Designing a minibinder against a Ysc84 domain protein

The target is a Ysc84 actin-binding domain-containing protein from an unclassified member of the Gemmatimonadota, and the sequence used here may cover just one domain. The site is a stretch of beta sheet bordered by a helical segment and several loops.

The target sequence is: MVALLLQLLQVPSQTPPINPACERVLSAARVGRIAGVAGVHLVPRDPSKGAGGICNYALAGDTLLVIVMISRSSHTMQQFEATKVGSIGLLNQQPVSGLGDEAFTYGQYGEDLLVRKGNVLVGVTTFLRTIRRPARVQGPRLSRDQLVAVAQEVLTRS

The starting design is a 91-residue helical minibinder: MKKEPSEKAMEKMRKLLSRFGEVIKESDDDEFGDIFKNFQSNMKKYGPDGSPFQWYALAKDLLEKFPDSDEADEIFEELLDVFDIILDKEE

Predicted starting complex, target first:
Amino acid sequence: MVALLLQLLQVPSQTPPINPACERVLSAARVGRIAGVAGVHLVPRDPSKGAGGICNYALAGDTLLVIVMISRSSHTMQQFEATKVGSIGLLNQQPVSGLGDEAFTYGQYGEDLLVRKGNVLVGVTTFLRTIRRPARVQGPRLSRDQLVAVAQEVLTRS
Amino acid sequence: MKKEPSEKAMEKMRKLLSRFGEVIKESDDDEFGDIFKNFQSNMKKYGPDGSPFQWYALAKDLLEKFPDSDEADEIFEELLDVFDIILDKEE
């Protein structure tokens, strides 16, 4: 009850600020160049919700293109290995050489990438192109090479 | 000592997965339903030591499957908030 009332009191800004860490490690312009598309923007996120390093990149009309997650922790190896052996991580798992200390793509269509470098994890996931009614997947919005390029940029600037 | 915040995050996750299941029932999509059931089974098997990146990937799939659903958008944002809590609770 009280939490709902506090939500109704709304923050003065109706558009939350862009997380500065996201712009520093991977600008929307750089994502656009990697993906070969125009109009990429960072989706604003309320910084009071956390500093976990989740960066949502969207096209015009707020269609999500790619999401980057960055984690720094002393449990990086445990989190990496848990992903490798989890059911979704096992889907279409393919190692990626030359990226961080260890990396692999996964997901039913190769749409997810996880990279570990030291105590940093970088997750990159892209959205799928679909034809609605019936929903049919035509492939990831970013290719494997584009996912790798995104992750490499984040690692370079992290 | 950190069990209380982790338990709160896991309880929020369980509620969100229940709402997720309601959205999936309305879709009548057997393939996505099977993926979700397998994810739920792995959550029960691995518990809170599971991979937040897998939960995040599943939340993203929800948005893709139901791009016009306000409920799916809300579930996705709440899952991101839970993931921020889990990822920030290191050390």

Every structure and binding outcome here comes from computation, and none from an experiment. Each mutant is built on, and compared with, the best design so far, which we call the template. Replacements are always in the binder.

The first mutant combines p.Phe53Leu and p.Lys60Arg in helix 3 with p.Asp88Tyr and p.Glu90Lys in helix 4. Against the target, it is predicted to perform worse than the template. Helix 3 loses a ring and the C-terminal end becomes less acidic, but neither design docks reliably, so we have no trustworthy contacts to explain the result.

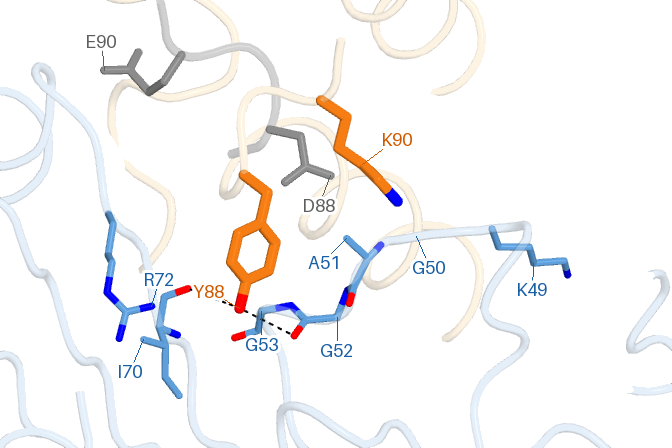
Binder replacements p.Asp88Tyr and p.Glu90Lys, with old side chains in gray and new ones in orange, are shown with target Lys49, Ala51, Ile70 and Arg72 in blue. Here and below, any dashes link polar atoms that lie close in one sampled model; the text goes by what most predictions agree on, which may be fewer bonds.

If p.Lys65Tyr in helix 3 and p.Glu90His in helix 4 are made, binding is expected to be compromised. Both exchange a charged side chain for a largely neutral ring. The binder's placement stays uncertain, and so does the cause.

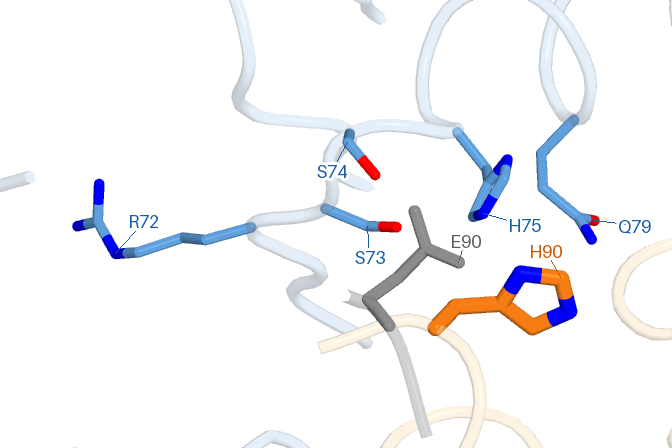
Binder p.Glu90His is shown with target Arg72, Ser73, Ser74 and His75.

After p.Phe39Tyr in helix 2 and p.Phe53Met in helix 3, the binder shows a loss in predicted affinity. One adds a hydroxyl, and the other trades a rigid ring for a flexible thioether. Removing binder Phe53 again accompanies a loss, though it has not been changed alone and there is no dependable interface to inspect.

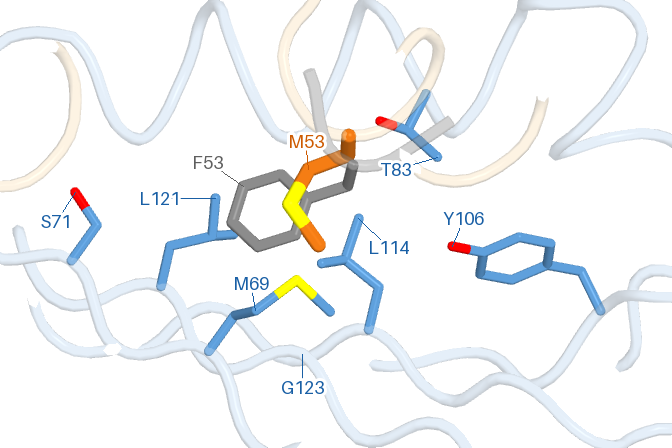
Binder p.Phe53Met is shown with target Met69, Ser71, Leu114 and Leu121.

If we introduce p.Gln54Tyr and p.Lys65Val, both in helix 3, we see looser modelled binding. Flexible polar side chains give way to a bulky ring and a beta-branched residue that helices tolerate poorly. Without a settled orientation, we cannot tell whether that matters.

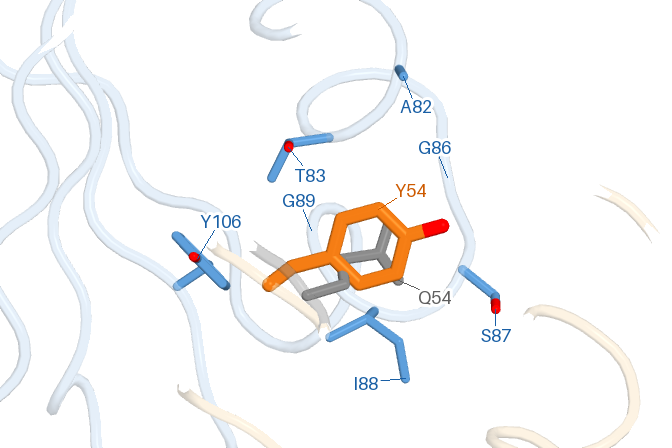
Binder p.Gln54Tyr is shown with target Thr83, Gly86, Ser87 and Ile88.

The mutant carrying p.Phe53Leu in helix 3 with p.Leu80Ala, p.Phe83Tyr and p.Leu87Tyr in helix 4 is computed to perform worse than the template. It reshapes the hydrophobic surface of both helices, and the complex is too poorly defined to single out a cause.

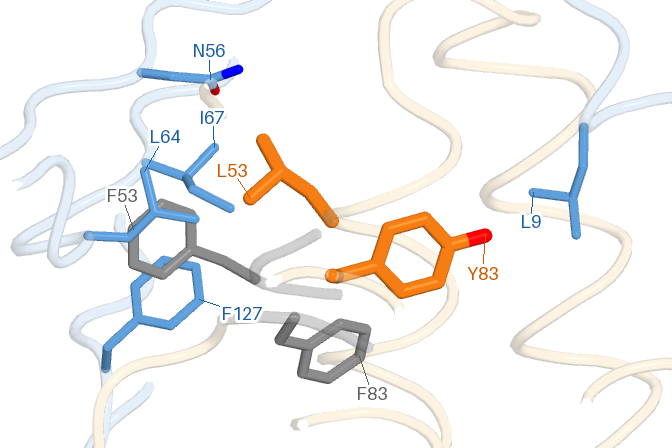
Binder p.Phe53Leu and p.Phe83Tyr are shown with target Leu64, Ile67 and Phe127, with the old binder superposed on the new pose.

With p.Phe39Leu in helix 2 and p.Tyr56Trp in helix 3, predicted binding is essentially untouched. One side chain shrinks and the other grows, no clear binding mode emerges, and the template stays.

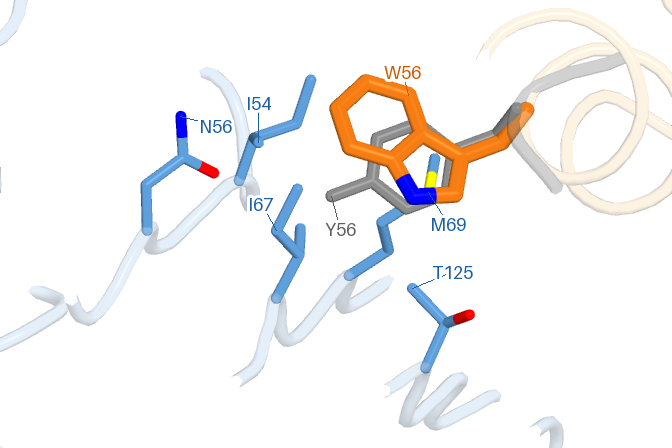
Binder p.Tyr56Trp is shown with target Ile54, Ile67, Met69 and Thr125.

After p.Glu64Arg in helix 3 and p.Asp68Pro in the following loop, computed affinity falls below the template's. The pair makes this region more positive and restricts the loop backbone, but the docking is too doubtful to connect either change to the loss.

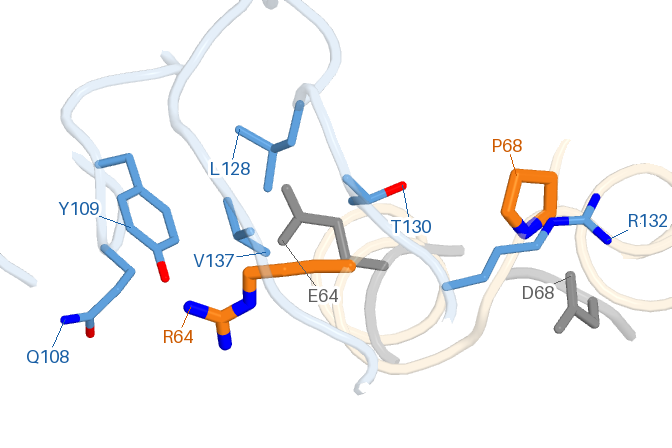
Binder p.Glu64Arg and p.Asp68Pro are shown with target Tyr109, Leu128 and Arg132, with the old binder superposed on the new pose.

Introducing p.Gln54Gly and p.Ala57Leu in helix 3 gives looser predicted binding. Glycine tends to destabilize a helix, and leucine adds bulk one turn along. Again, no reliable contacts account for the outcome.

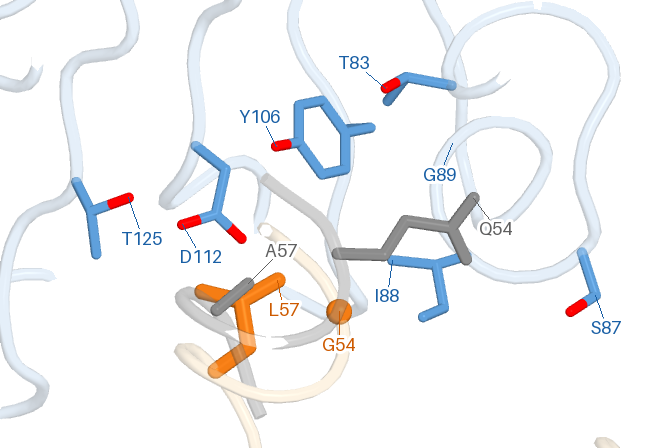
Binder p.Gln54Gly and p.Ala57Leu are shown with target Thr83, Ile88, Tyr106 and Asp112.

The mutant with p.Tyr46Arg in helix 2 and p.Leu58Val in helix 3 is expected to perform worse against the target. Both reduce hydrophobic surface, which could affect either the fold or an interface that we cannot resolve. The starting design remains the template.

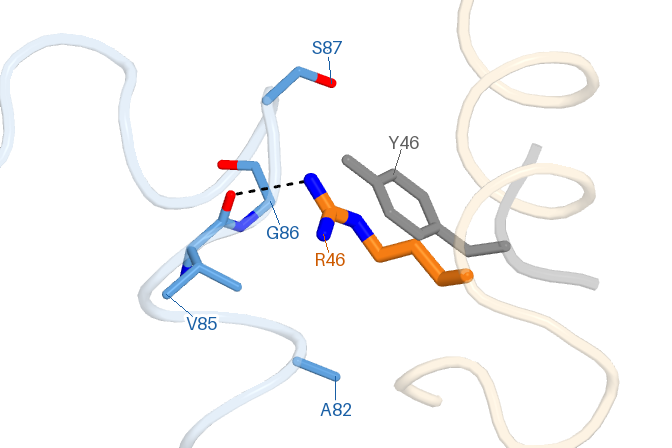
Binder p.Tyr46Arg is shown with target Ala82, Val85, Gly86 and Ser87.

If p.Gln54Glu and p.Tyr56His in helix 3, p.Phe76Tyr in helix 4 and p.Glu91Gln at the C terminus are made together, predicted binding is greatly improved. The binder now takes up a well-defined position. Its Glu54 rests against target Thr83, Gly86 and Ile88 and hydrogen-bonds to the backbone of target Ser87, Ile88 and Gly89. A carboxylate is well suited to exposed backbone amides, which may be what glutamine, tyrosine and glycine lack here.

Binder His56 lies on the sheet at target Ile67, Met69 and Thr125, where a compact ring may fit better than tyrosine or tryptophan. Binder Tyr76 only grazes target Ile67 and Phe127, and binder Gln91 hydrogen-bonds to target Ser74. We cannot divide the credit, and all four replacements pass into the new template.

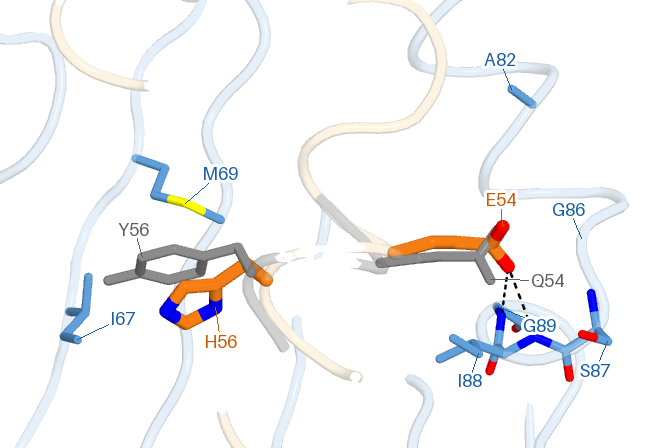
Binder p.Gln54Glu and p.Tyr56His are shown with target Ile67, Met69, Ser87, Ile88 and Gly89.

After p.Ile86Leu and p.Leu87Gln in helix 4, the binder shows a loss in modelled affinity. Binder position 86 gives up a marginal contact with target Ser73. Binder Leu87 sits against target Met69 and Ser71, whereas glutamine hydrogen-bonds to Ser71 and leaves Met69; both bond to the backbone of target Arg72. Elsewhere, binder Leu80 gains packing against target Arg45, but hydrogen bonds to target Gln78, Gln79 and Ser87 disappear. The new polar contact probably does not repay the lost hydrophobic one, and we keep the template.

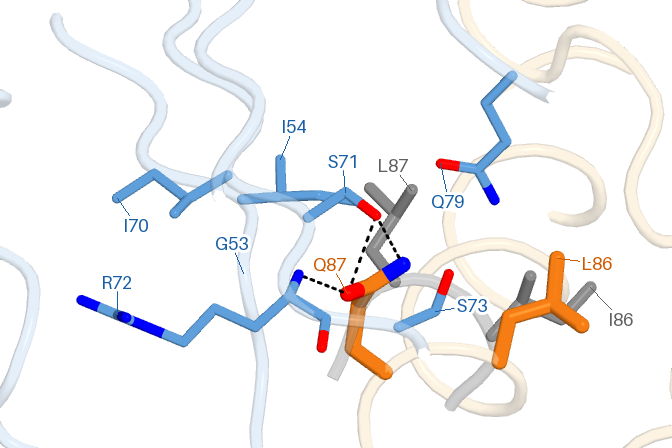
Binder p.Leu87Gln and p.Ile86Leu are shown with target Ile54, Ser71, Arg72 and Ser73.

If we introduce p.Asn38Leu in helix 2 and p.Gln91Asn at the C terminus, predicted binding holds about steady. Binder residue 38 leans on target Ser87 with either side chain. The shorter binder Asn91 loses the hydrogen bond to target Ser74 and scarcely reaches it. That bond seems to be worth little, unless the leucine compensates. Neither replacement is retained.

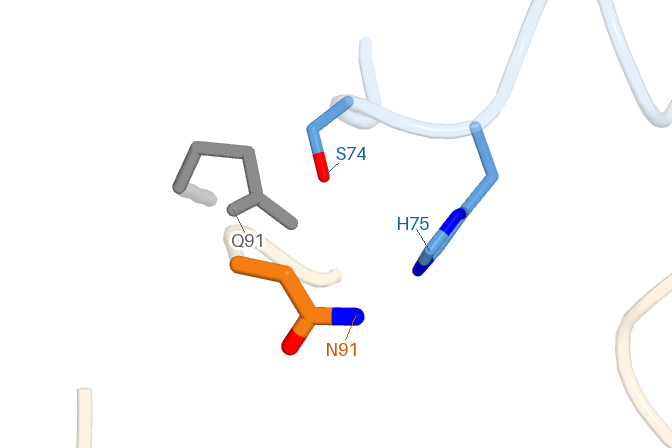
Binder p.Gln91Asn is shown with target Ser74 and His75, with the old binder superposed on the new pose.

The mutant with p.Phe83Leu and p.Asp84Ala, both in helix 4, is predicted to perform better than the template. Binder Phe83 presses on target Ile54 and Met69, which leucine only brushes. Binder Asp84 forms a salt bridge with target Arg45 and touches Gly52, while alanine settles against target Gly50 and Ile54 instead. Binder Leu87 now reaches target Ile54 too, although binder Tyr46 loses its backbone hydrogen bond to target Gln78. The smaller side chains plausibly let the helix seat better, outweighing the salt bridge. Both join the template.

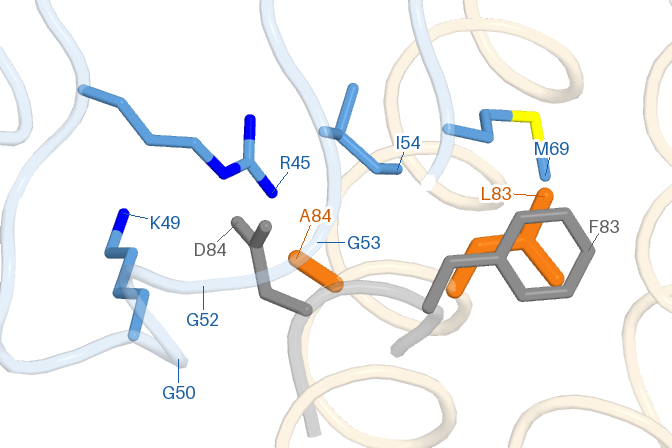
Binder p.Asp84Ala and p.Phe83Leu are shown with target Arg45, Gly50, Ile54 and Met69.

If p.Glu64Gln in helix 3 and p.Leu80Met in helix 4 are made, binding is expected to improve. Binder Leu80 offers a backbone hydrogen bond to target Arg45, whereas the longer, more flexible methionine lies against target Ile54. Binder residue 64 shifts from skimming target Phe127 to skimming Glu111, where a neutral amide should be more comfortable than an acid.

Across the interface, binder Asn38 gains a hydrogen bond to the backbone of target Ser87, and binder Tyr46 gains packing against target Glu81 and Val85. Binder Glu54 loses contact with target Gly86 and its bonds to the Ile88 and Gly89 backbone, so those appear dispensable here. Either replacement could be responsible for the gain, and both enter the template.

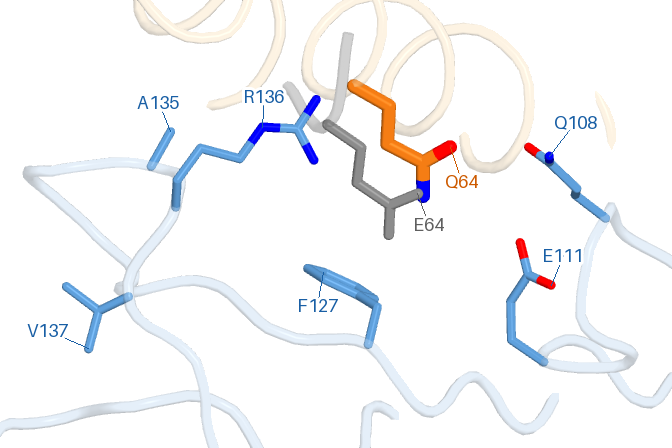
Binder p.Glu64Gln is shown with target Gln108, Glu111, Phe127 and Arg136.

After p.Leu63Asp in helix 3 and p.Ile85Gln in helix 4, computed affinity drops. Binder Asp63 forms a salt bridge with target Arg129, which the leucine hardly touches, and binder Asp81 gains one with target Arg45. Binder residue 85 stays peripheral, near target Lys49. However, binder Tyr46 comes away from target Glu81 and Val85, and binder Ser51 loses its bond to the backbone of target Gln79. The original hydrophobic residues may support the binder's own packing, and through it these distant contacts. The template is unchanged.

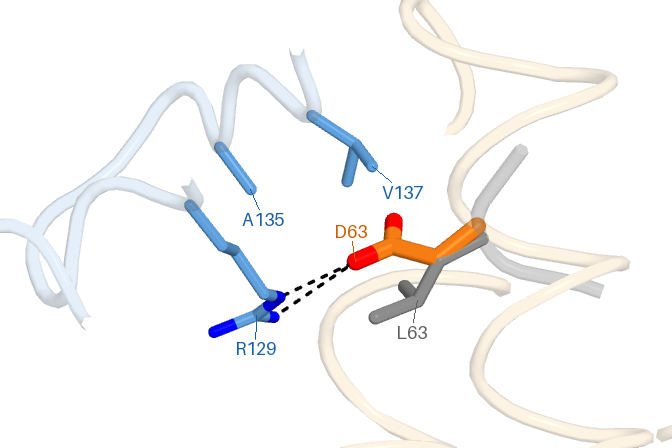
Binder p.Leu63Asp is shown with target Arg129, Ala135 and Val137.

Introducing p.Lys60Glu in helix 3 and p.Asp73Gly in helix 4 gives looser modelled binding. Binder Lys60 runs along target Thr125 and Phe127 and pairs with the target acids Glu111 and Asp112. Glutamate abandons these for a salt bridge with target Arg129, while glycine removes binder Asp73's bridge to that same arginine. Binder Asn42 and Tyr46 also lose contacts with the target helix, and new polar contacts from binder Asp49, Tyr76 and Asp81 apparently do not compensate. Charge reversal beside an acidic patch is a likely cause, though a glycine in the helix may contribute. Neither replacement is kept.

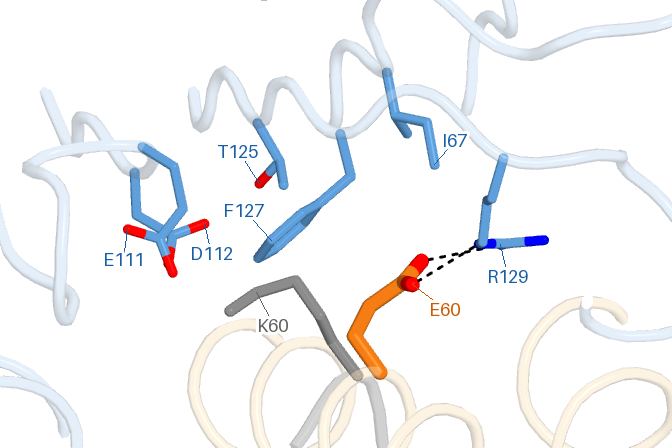
Binder p.Lys60Glu is shown with target Glu111, Asp112, Phe127 and Arg129.

The best design overall carries p.Gln54Glu, p.Tyr56His, p.Glu64Gln, p.Phe76Tyr, p.Leu80Met, p.Phe83Leu, p.Asp84Ala and p.Glu91Gln. It is predicted to bind far better than the starting design, through a confidently modelled interface.

Its sequence is: MKKEPSEKAMEKMRKLLSRFGEVIKESDDDEFGDIFKNFQSNMKKYGPDGSPFEWHALAKDLLQKFPDSDEADEIYEELMDVLAIILDKEQ

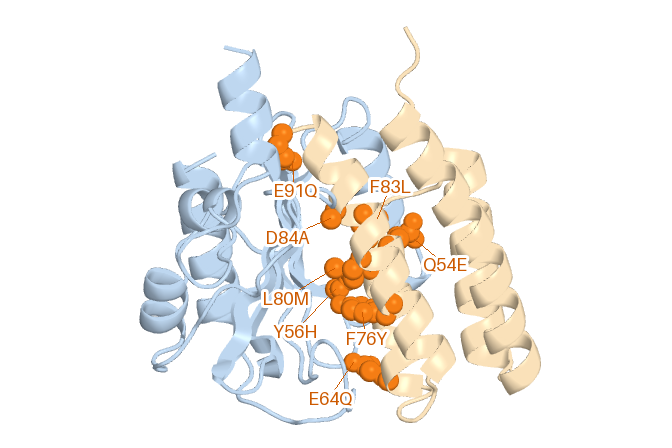
The final complex is shown with the target in pale blue, the binder in pale orange and side chains that differ from the start as orange spheres.

The predictions favor a binder that covers the target's hydrophobic sheet and matches the polar groups around it. On helix 3, that means an aromatic Phe53 over target Met69, Leu114 and Leu121, a compact His56 on target Met69 and Thr125, Glu54 against target Thr83 and Ile88, and a long, positive Lys60 beside target Glu111 and Asp112. On helix 4, they favor hydrophobic Met80 and Leu87 around target Ile54, with the modest Leu83 and Ala84 between them.

At the rim, binder Asn38, Asn42 and Ser51 supply hydrogen bonds to the target's helical segment, and the ring of binder Tyr46 lies along it. Binder Asp70, Asp73 and Asp81 pair with target Arg133, Arg129 and Lys49 respectively, while binder Asp88, Glu90 and Gln91 bond to target backbone.

Since every mutant combines replacements, these individual preferences remain inferences. The predictions argue against removing the ring at binder position 53, reversing the charge at 60, or putting polar side chains at 63, 85 and 87, and against buying a salt bridge or hydrogen bond at the cost of hydrophobic packing.